Mutations in an 87-residue minibinder against a DUF1257 domain-containing protein

The target is a DUF1257 domain-containing protein from Bacillota, and the sequence used here may be one domain of it.

Target sequence: MSVITSYRTRIKLSPQKNVEGRVDPTWLLMEEAVEVTAQELGGRVTGHIVDAFGRQVRCPFALVTPDFPRGVGVKVGPDGDVTFIYDHYDQEGRGYRRIAAETAERIVQNYTALAVAKALADMDYSVEVEETRQEDTRTRAVVVRGTL

Starting binder sequence: MRRLSYEEKIARLEEMIEETPEDDEEFRRMLERRLRRLKQRVEVLKRFERIKKSIEKFVNVVLEESDDEDEIVVRIYQRNLELEEER

This is the structural model for those sequences.
Amino acid sequence: MSVITSYRTRIKLSPQKNVEGRVDPTWLLMEEAVEVTAQELGGRVTGHIVDAFGRQVRCPFALVTPDFPRGVGVKVGPDGDVTFIYDHYDQEGRGYRRIAAETAERIVQNYTALAVAKALADMDYSVEVEETRQEDTRTRAVVVRGTL
Amino acid sequence: MRRLSYEEKIARLEEMIEETPEDDEEFRRMLERRLRRLKQRVEVLKRFERIKKSIEKFVNVVLEESDDEDEIVVRIYQRNLELEEER
Repeated sequence: MSVITSYRTRIKLSPQKNVEGRVDPTWLLMEEAVEVTAQELGGRVTGHIVDAFGRQVRCPFALVTPDFPRGVGVKVGPDGDVTFIYDHYDQEGRGYRRIAAETAERIVQNYTALAVAKALADMDYSVEVEETRQEDTRTRAVVVRGTL
Repeated sequence: MRRLSYEEKIARLEEMIEETPEDDEEFRRMLERRLRRLKQRVEVLKRFERIKKSIEKFVNVVLEESDDEDEIVVRIYQRNLELEEER
């Protein structure tokens, strides 16, 4: 059984990845977000996900992790709309639905941190980014600190 | 206990600068520096609002107040809410 989920966001990238031989900055930010998330989770970046039957579904970016080897994909629509795509079929009780969703949320969290950091850098702040975890809420936070 | 909005703080600083005697240059410069910093912070917030609206289902973005006018701290929390599935 295959349970492919398309989870829409309001994130927009440039409709075209390449303009005049250069990768658009919004695509670079998303690519970096996926790469940072891969490093954090011990995963790798690919160009496709797999469904429960092992069939490939192409996407610009996909994050494959040890805990979710099918991958969480980032699809970009014609208007630049970002959607996460993944197959969370889970007959063996591995928690794939939760793991895939948390992976997608982490990619968005890292993308947001990078976008904030870029905005501050564009305004001449010196920028530091760090991760924290609040014990009482068990909530991961990414902290972006800009100093003039 | 009501906090002033950034627009209200800017308006107040502009009034204080206008009311500052011409011969009090040091005080005027201090006010103008604070006004410049506050306007820059407003520009950062405008850019952040666009980002925030695009991702608010996944993350919570909080701008922290800082005693250091040269510092901005932004915390980006992962939401631990049930995800909405498209089906």

The structures here are computed models and every effect on binding is a computational call, based on how confidently a structure prediction model judged the interface; nothing was measured, and whether any of these designs really binds is unknown.

The first mutant carried a single mutation, Asn80 to Leu, at the start of the binder's third helix. It was predicted to bind far more weakly than the parent sequence, which therefore stayed as it was. Asn80 had no lasting contact with the target, and with Leu80 the model could no longer place the binder with any confidence. The contacts do not explain so large a loss, since the original side chain was not holding on to anything in the target.

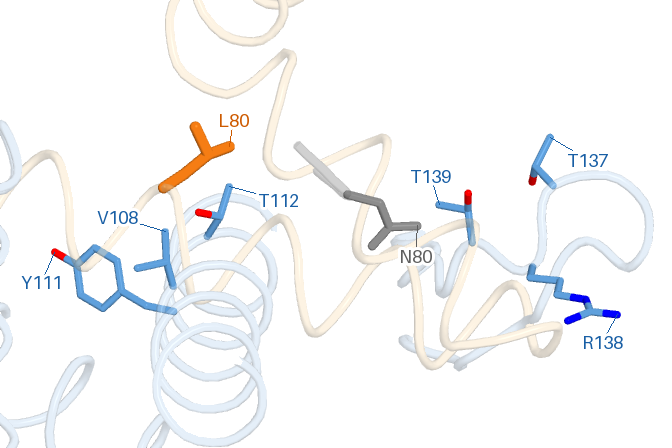
Close-up of Asn80 to Leu, with the old side chain in gray, the new one in orange and target residues Val108, Tyr111, Thr112, Thr137, Arg138 and Thr139 in blue. Here and below, any dashes link polar atoms that lie close in one sampled model; the description keeps to bonds found in a majority of the models.

The next mutant changed Arg79 to Lys, in the loop just before that helix. It was predicted to bind about as tightly as the parent sequence, and the mutation was not kept. Both side chains only graze the target's Glu105, and both are positively charged, which probably explains why so little changed. Elsewhere, the binder's Ile72 picked up a contact with the target's Leu120, while Gln78 lost its side-chain hydrogen bond to the backbone of the target's Glu102.

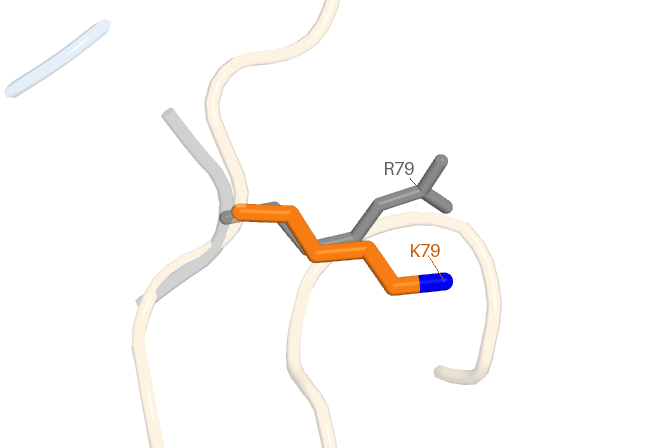
Close-up of Arg79 to Lys, where no target residue is close enough to be drawn.

Three mutations came together in the following mutant: Arg37 to Met on helix 2, Val59 to His on the first strand and Ile76 to Arg on the second. It was predicted to bind far more weakly, and the parent sequence was retained. In the parent, Arg37 lay against the target's Leu148, Val59 against Val108, Gln109 and Thr112, and Ile76 against Gln109, Thr112 and Ala113, with backbone hydrogen bonds to Gln109 and Val142. None of this could be read in the mutant, whose position on the target was uncertain. A likely reason is that His59 and Arg76 put polar or charged groups where small nonpolar side chains had fitted, but the three effects cannot be separated.

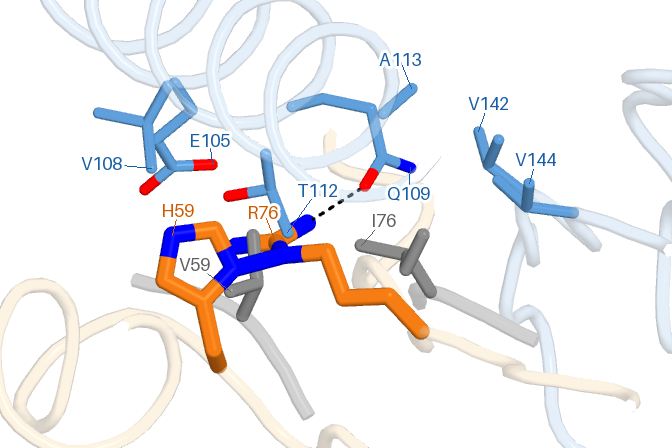
Close-up of Ile76 to Arg and Val59 to His, with target residues Glu105, Val108, Gln109, Thr112, Ala113, Val142 and Val144.

Ile72 to Val and Gln78 to Asn, both on strand 2, were then combined with Leu83 to Glu on helix 3. The prediction was for essentially unchanged binding, so the parent sequence stood. Val72 still touched the target's Tyr125, added Leu120 and kept its backbone pairing with Gly146. Asn78 lost the hydrogen bond to Glu102 and made only light contacts, and Glu83 gave up Leu83's contacts with the target's Tyr7 and Ala101. Val is nonpolar like Ile, which may be why position 72 took the exchange quietly.

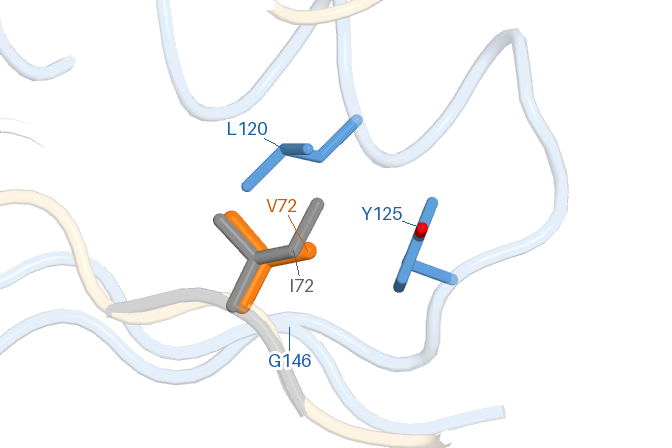
Close-up of Ile72 to Val, with target residues Leu120, Tyr125 and Gly146.

Another triple mutant worked along strand 2, with Arg75 to Tyr, Tyr77 to Phe and Gln78 to Asn. Its predicted binding was much the same as the parent's, and none of the mutations was carried forward. Tyr75 rested on the target's Val143 just as Arg75 had. Phe77 kept Ala141 but lost Gln134, including the hydrogen bond, because Phe has no hydroxyl group. Asn78 still lay against Glu105 and now hydrogen-bonded to the target's Arg140 through both its backbone and its side chain. These new bonds may have offset the one lost at position 77.

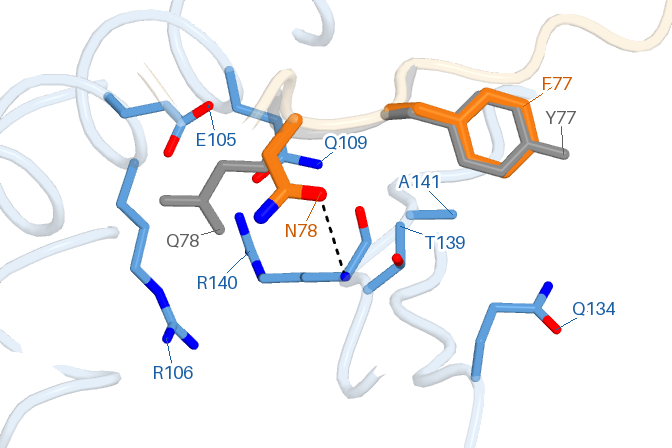
Close-up of Gln78 to Asn and Tyr77 to Phe, with target residues Glu105, Arg106, Gln109, Gln134, Thr139, Arg140 and Ala141.

Next came Arg47 to Lys on helix 2, with Leu81 to Tyr and Leu83 to Arg on helix 3. This mutant was predicted to bind about as tightly as the parent sequence, which was again left alone. Arg47 had touched the target's Ala119 and Met123 and formed a salt bridge with Asp122; Lys47 held only Met123. Neither Tyr81 nor Arg83 settled on the target, although Leu83 had touched Tyr7 and Ala101. The binder's Lys57 also came near the target's Arg10, a pairing of like charges. That the prediction held despite these losses suggests that the contacts at 47 and 83 are not critical on their own.

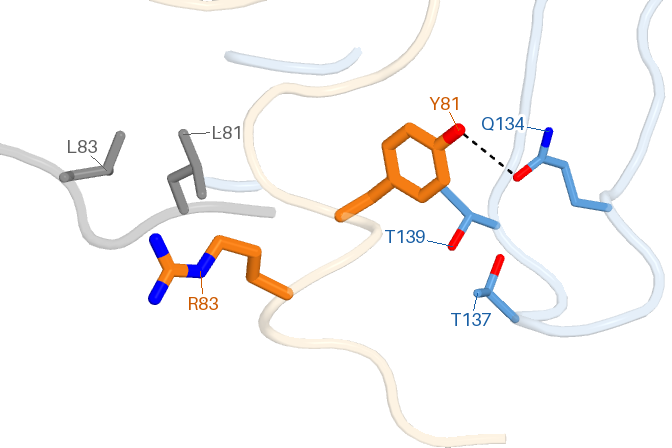
Close-up of Leu81 to Tyr and Leu83 to Arg, with the old binder laid onto the new pose and target residues Gln134, Thr137 and Thr139.

Ser54 to Ala on helix 2, Asp70 to Asn in the loop before strand 2 and Arg75 to Leu on that strand made up the next mutant. It was predicted to bind more weakly, and the parent sequence remained. Ser54 had merely brushed the target's Arg10 and Ile11, Asp70 had paired backbone to backbone with Leu148, and Arg75 had lain on Val143. The mutant had no reliable placement, so its contacts cannot be compared, and nothing shows which mutation was responsible.

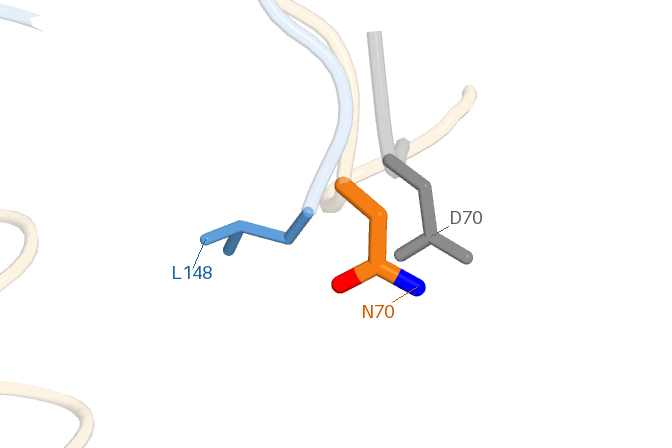
Close-up of Asp70 to Asn, with target residue Leu148.

Arg47 to His and Phe58 to Met, both on helix 2, were joined by Glu86 to Gln near the end of the chain. Predicted binding was level with that of the parent sequence, and the mutations were dropped. His47 kept Met123 but lost Ala119 and the salt bridge with the target's Asp122. Met58 held on to Tyr7, Thr9 and Val108 and added Phe84, which fits one nonpolar side chain of good size replacing another. Gln86, having no charge, lost the salt bridge with the target's Arg8.

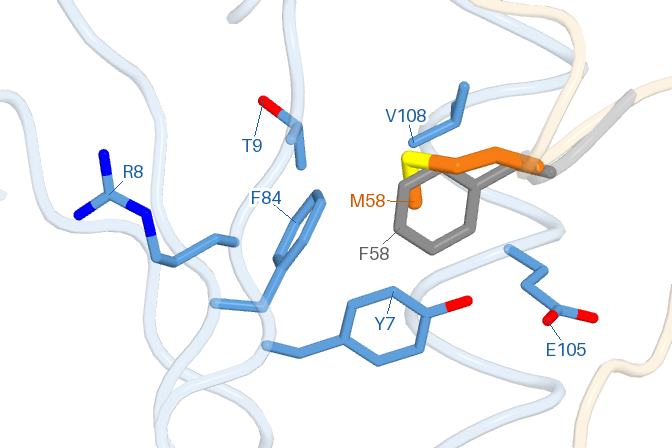
Close-up of Phe58 to Met, with target residues Tyr7, Arg8, Thr9, Phe84, Glu105 and Val108.

The next mutant combined Ile55 to Thr on helix 2, Asp70 to Asn in the loop and Arg79 to Lys in the later loop. It was predicted to bind far more tightly, and with all three mutations it became the new parent sequence. Thr55 still touched the target's Ile11 but exchanged Thr112 for Val108, Asn70 kept the backbone pairing with Leu148, and Lys79 still only grazed Glu105. Small contacts appeared elsewhere, among them the binder's Ile72 on Leu120. These shifts look too modest to explain so large a gain. Arg79 to Lys had made no difference alone in the original sequence, but the credit cannot be divided further.

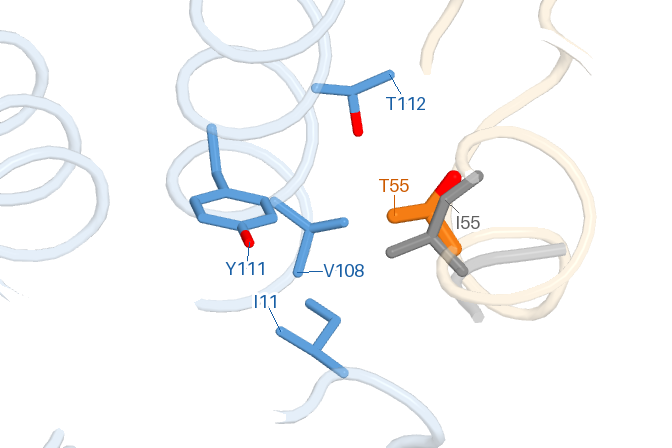
Close-up of Ile55 to Thr, with target residues Ile11, Val108, Tyr111 and Thr112.

On this new parent, Ser54 to Tyr on helix 2, Ile76 to Gly on strand 2 and Glu85 to Tyr on helix 3 were tried together. The mutant was predicted to bind far more weakly and was set aside. Ser54 had hardly touched the target, but Ile76 lay against Gln109, Thr112 and Ala113, and Glu85 made a salt bridge with the target's Arg97 and a hydrogen bond to His88. The model could not settle on a pose for the mutant. Gly76 has no side chain to cover that patch, a plausible contributor, though the other two mutations may share the blame.

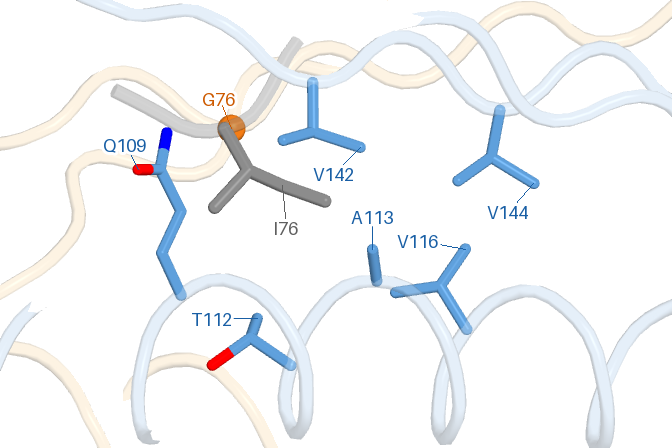
Close-up of Ile76 to Gly, with target residues Gln109, Thr112, Ala113, Val116, Val142 and Val144.

Gln40 to Glu and Lys57 to Arg, on helix 2, were paired with Glu71 to Lys on strand 2. Predicted binding was about equal to the parent's, so the parent sequence was kept. Glu40 lost the hydrogen bond to the backbone of the target's Met123, whereas Arg57 gained one to the backbone of Arg8. Lys71 could not keep the salt bridge that Glu71 had made with the target's Arg145, since both are positively charged. Gains and losses may roughly have cancelled.

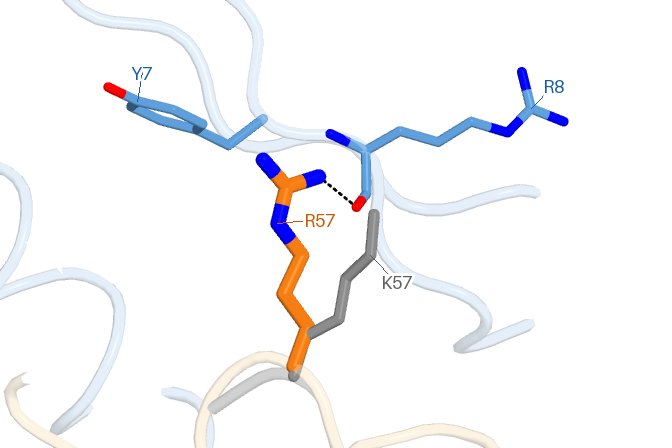
Close-up of Lys57 to Arg, with target residues Tyr7 and Arg8.

Ser54 to Glu, on helix 2, was tested alone. It was predicted to bind about as tightly as the parent sequence and was not adopted. Ser54 had only skimmed the target's Arg10 and Ile11, while the longer Glu54 lay firmly against both. A negative charge beside Arg10 should be welcome, yet the prediction did not improve. The binder's Glu84 lost its contact with Tyr7 at the same time.

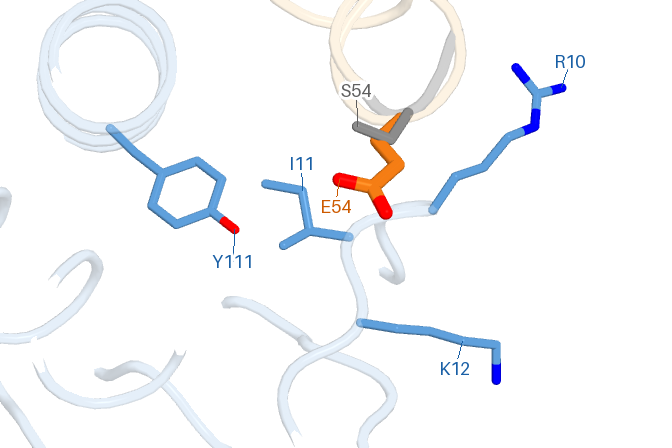
Close-up of Ser54 to Glu, with target residues Arg10, Ile11, Lys12 and Tyr111.

Val59 to Ile, on strand 1, was also a single mutation. It was predicted to bind more weakly, leaving the parent sequence in place. Val59 had touched the target's Val108, Gln109 and Thr112, but Ile59 kept only Gln109. The likeliest reason is size, with the larger side chain fitting less well there. New hydrogen bonds to the target's Arg10 from the binder's Thr55 and Glu56 did not make up for it, and Thr55 lost its contacts with Ile11 and Val108.

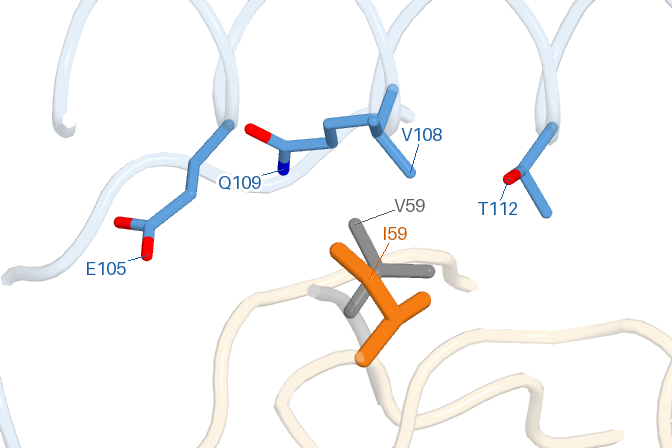
Close-up of Val59 to Ile, with target residues Glu105, Val108, Gln109 and Thr112.

In the middle of strand 2, Val74 to Arg was tried by itself. The mutant was predicted to bind far more weakly, and the parent sequence carried on. Val74 lay on the target's Val116 and paired backbone to backbone with Val144. With Arg74 the binder had no dependable position. A long, charged side chain facing the nonpolar Val116 is a reasonable explanation.

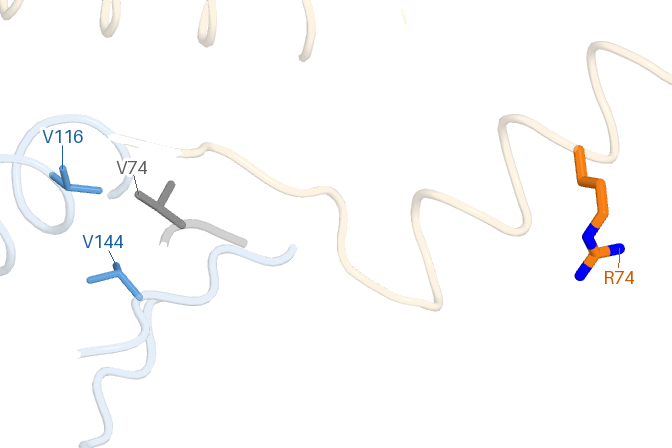
Close-up of Val74 to Arg, with the mutant laid onto the parent's pose and target residues Val116 and Val144.

The same position changed again in a triple mutant: Ile51 to Thr on helix 2, Val61 to Leu on strand 1 and Val74 to Ser. It too was predicted to bind far more weakly, and nothing was carried forward. Ile51 had covered the target's Ala115 and Val116, Val74 had touched Val116 as well, and Val61 had only skimmed Thr112. No trustworthy pose came out of the modelling. Thr51 and Ser74 both make the binder more polar around Val116, which may be the cause, but the mutations were not separated.

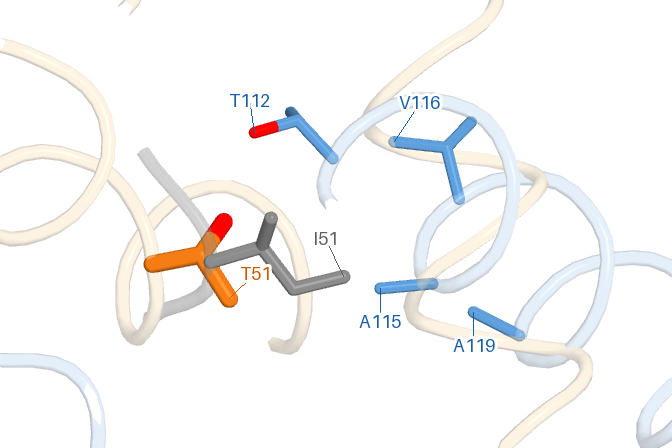
Close-up of Ile51 to Thr, with the mutant laid onto the parent's pose and target residues Thr112, Ala115, Val116 and Ala119.

Ile72 to Leu, on strand 2, was the only change in the next mutant. It was predicted to bind more tightly, and Leu72 joined the parent sequence. Leu72 touched the same target residues as Ile72, Leu120 and Tyr125, and kept the backbone pairing with Gly146. The binder's Leu83 and Glu84 even lost their contacts with Tyr7. Leu and Ile are equal in size and differ only in shape, so a better fit is possible, but the contacts do not show it.

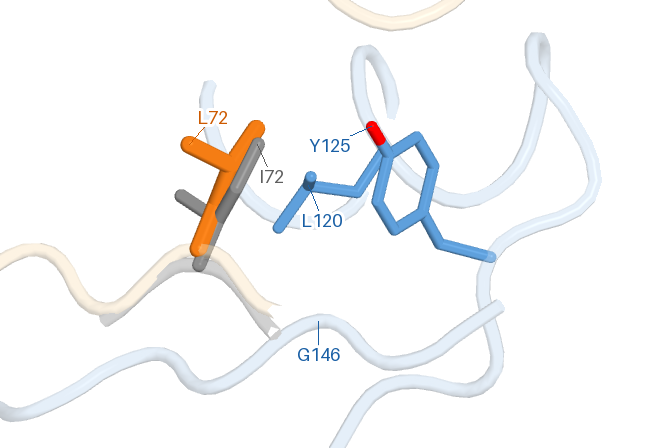
Close-up of Ile72 to Leu, with target residues Leu120, Tyr125 and Gly146.

Arg47 to Glu and Ile51 to His on helix 2 were then combined with Asn80 to Tyr on helix 3. The mutant was predicted to bind far more weakly than the updated parent sequence, which was retained. Arg47 had bridged to the target's Asp122, and Glu47, negatively charged like Asp122, lost that partner. His51 kept Ala115 but not Val116, and Tyr80 made only glancing contacts. The charge reversal at 47 probably hurt, though the other two mutations cannot be cleared.

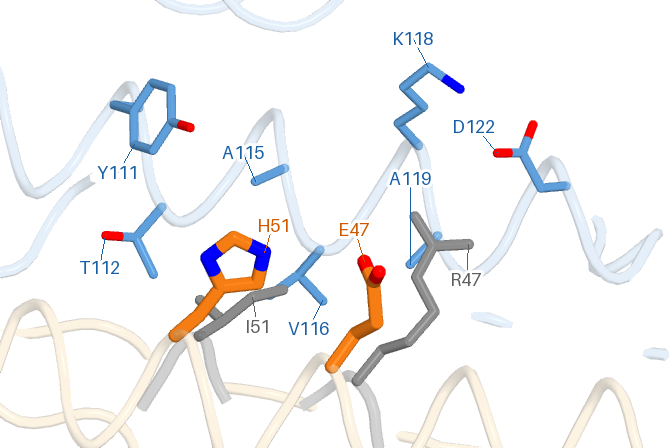
Close-up of Ile51 to His and Arg47 to Glu, with target residues Tyr111, Thr112, Ala115, Val116, Lys118, Ala119 and Asp122.

Glu86 to Val, near the end of the chain, was predicted to leave binding about where it was, and the parent sequence did not change. In this parent Glu86 only grazed the target's Arg97, and Val86 only grazed Ser6. The neighboring Glu82 of the binder formed a salt bridge with Arg97 instead. With so little contact before or after, a small effect is unsurprising.

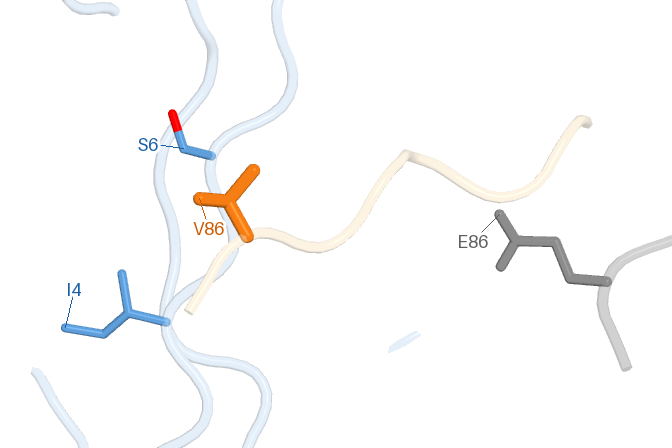
Close-up of Glu86 to Val, with the old binder laid onto the new pose and target residues Ile4 and Ser6.

Arg47 to Leu, on helix 2, was made alone. It was predicted to bind more weakly, and the parent sequence was kept. Leu47 touched the target's Ala119 and Met123 but lost Asp122 and its salt bridge, and the binder's Phe48 came away from Val116, Ala119 and Leu120. The missing positive charge beside Asp122 is the likely reason.

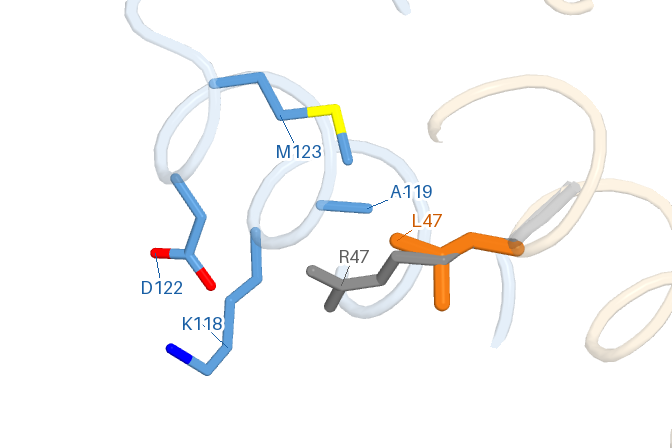
Close-up of Arg47 to Leu, with target residues Lys118, Ala119, Asp122 and Met123.

The best design overall was therefore the Ile72 to Leu mutant, which differs from the starting sequence by Ile55 to Thr, Asp70 to Asn, Ile72 to Leu and Arg79 to Lys. It is predicted to bind far more tightly than the starting design.

Final binder sequence: MRRLSYEEKIARLEEMIEETPEDDEEFRRMLERRLRRLKQRVEVLKRFERIKKSTEKFVNVVLEESDDENELVVRIYQKNLELEEER

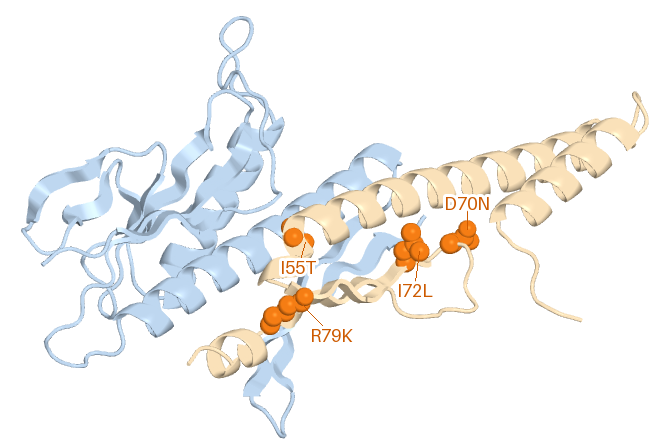
The whole final complex, with the target in pale blue, the binder in pale orange and the side chains that differ from the start as orange spheres.

What the predictions favor for this target is a nonpolar center with charged residues around it. On the binder's strands, Val74 faces the target's Val116 and should stay small and nonpolar: Arg alone was very costly, and Ser appeared in a failed combination. Val59 suits its place beside Val108, Gln109 and Thr112, where even Ile was too much. Ile76 and Ile51 also look best left nonpolar, although their replacements were only tried alongside other mutations. Position 72, against Leu120 and Tyr125, accepts Ile, seemed to accept Val, and did best with Leu.

Around that center, charge matters in places. Position 47, near the target's Asp122, favors Arg. Lys and His were tolerated in combinations, Leu was worse alone, and Glu came with a large loss. The backbone pairing of strand 2 with the target's Gly146, Val144 and Val142 is worth protecting, as is the pairing of residue 70 with Leu148. Asn70 and Thr55 belong to the best design, but their separate contributions are unknown.

Other positions offer more freedom. Position 86 took Val alone and Gln in a combination, position 54 took Glu, and position 83 took Glu or Arg in combinations, all with little predicted effect. Asn80 is the warning against judging by contacts alone: it scarcely touches the target, yet changing it to Leu was very costly, so it is best left as it is.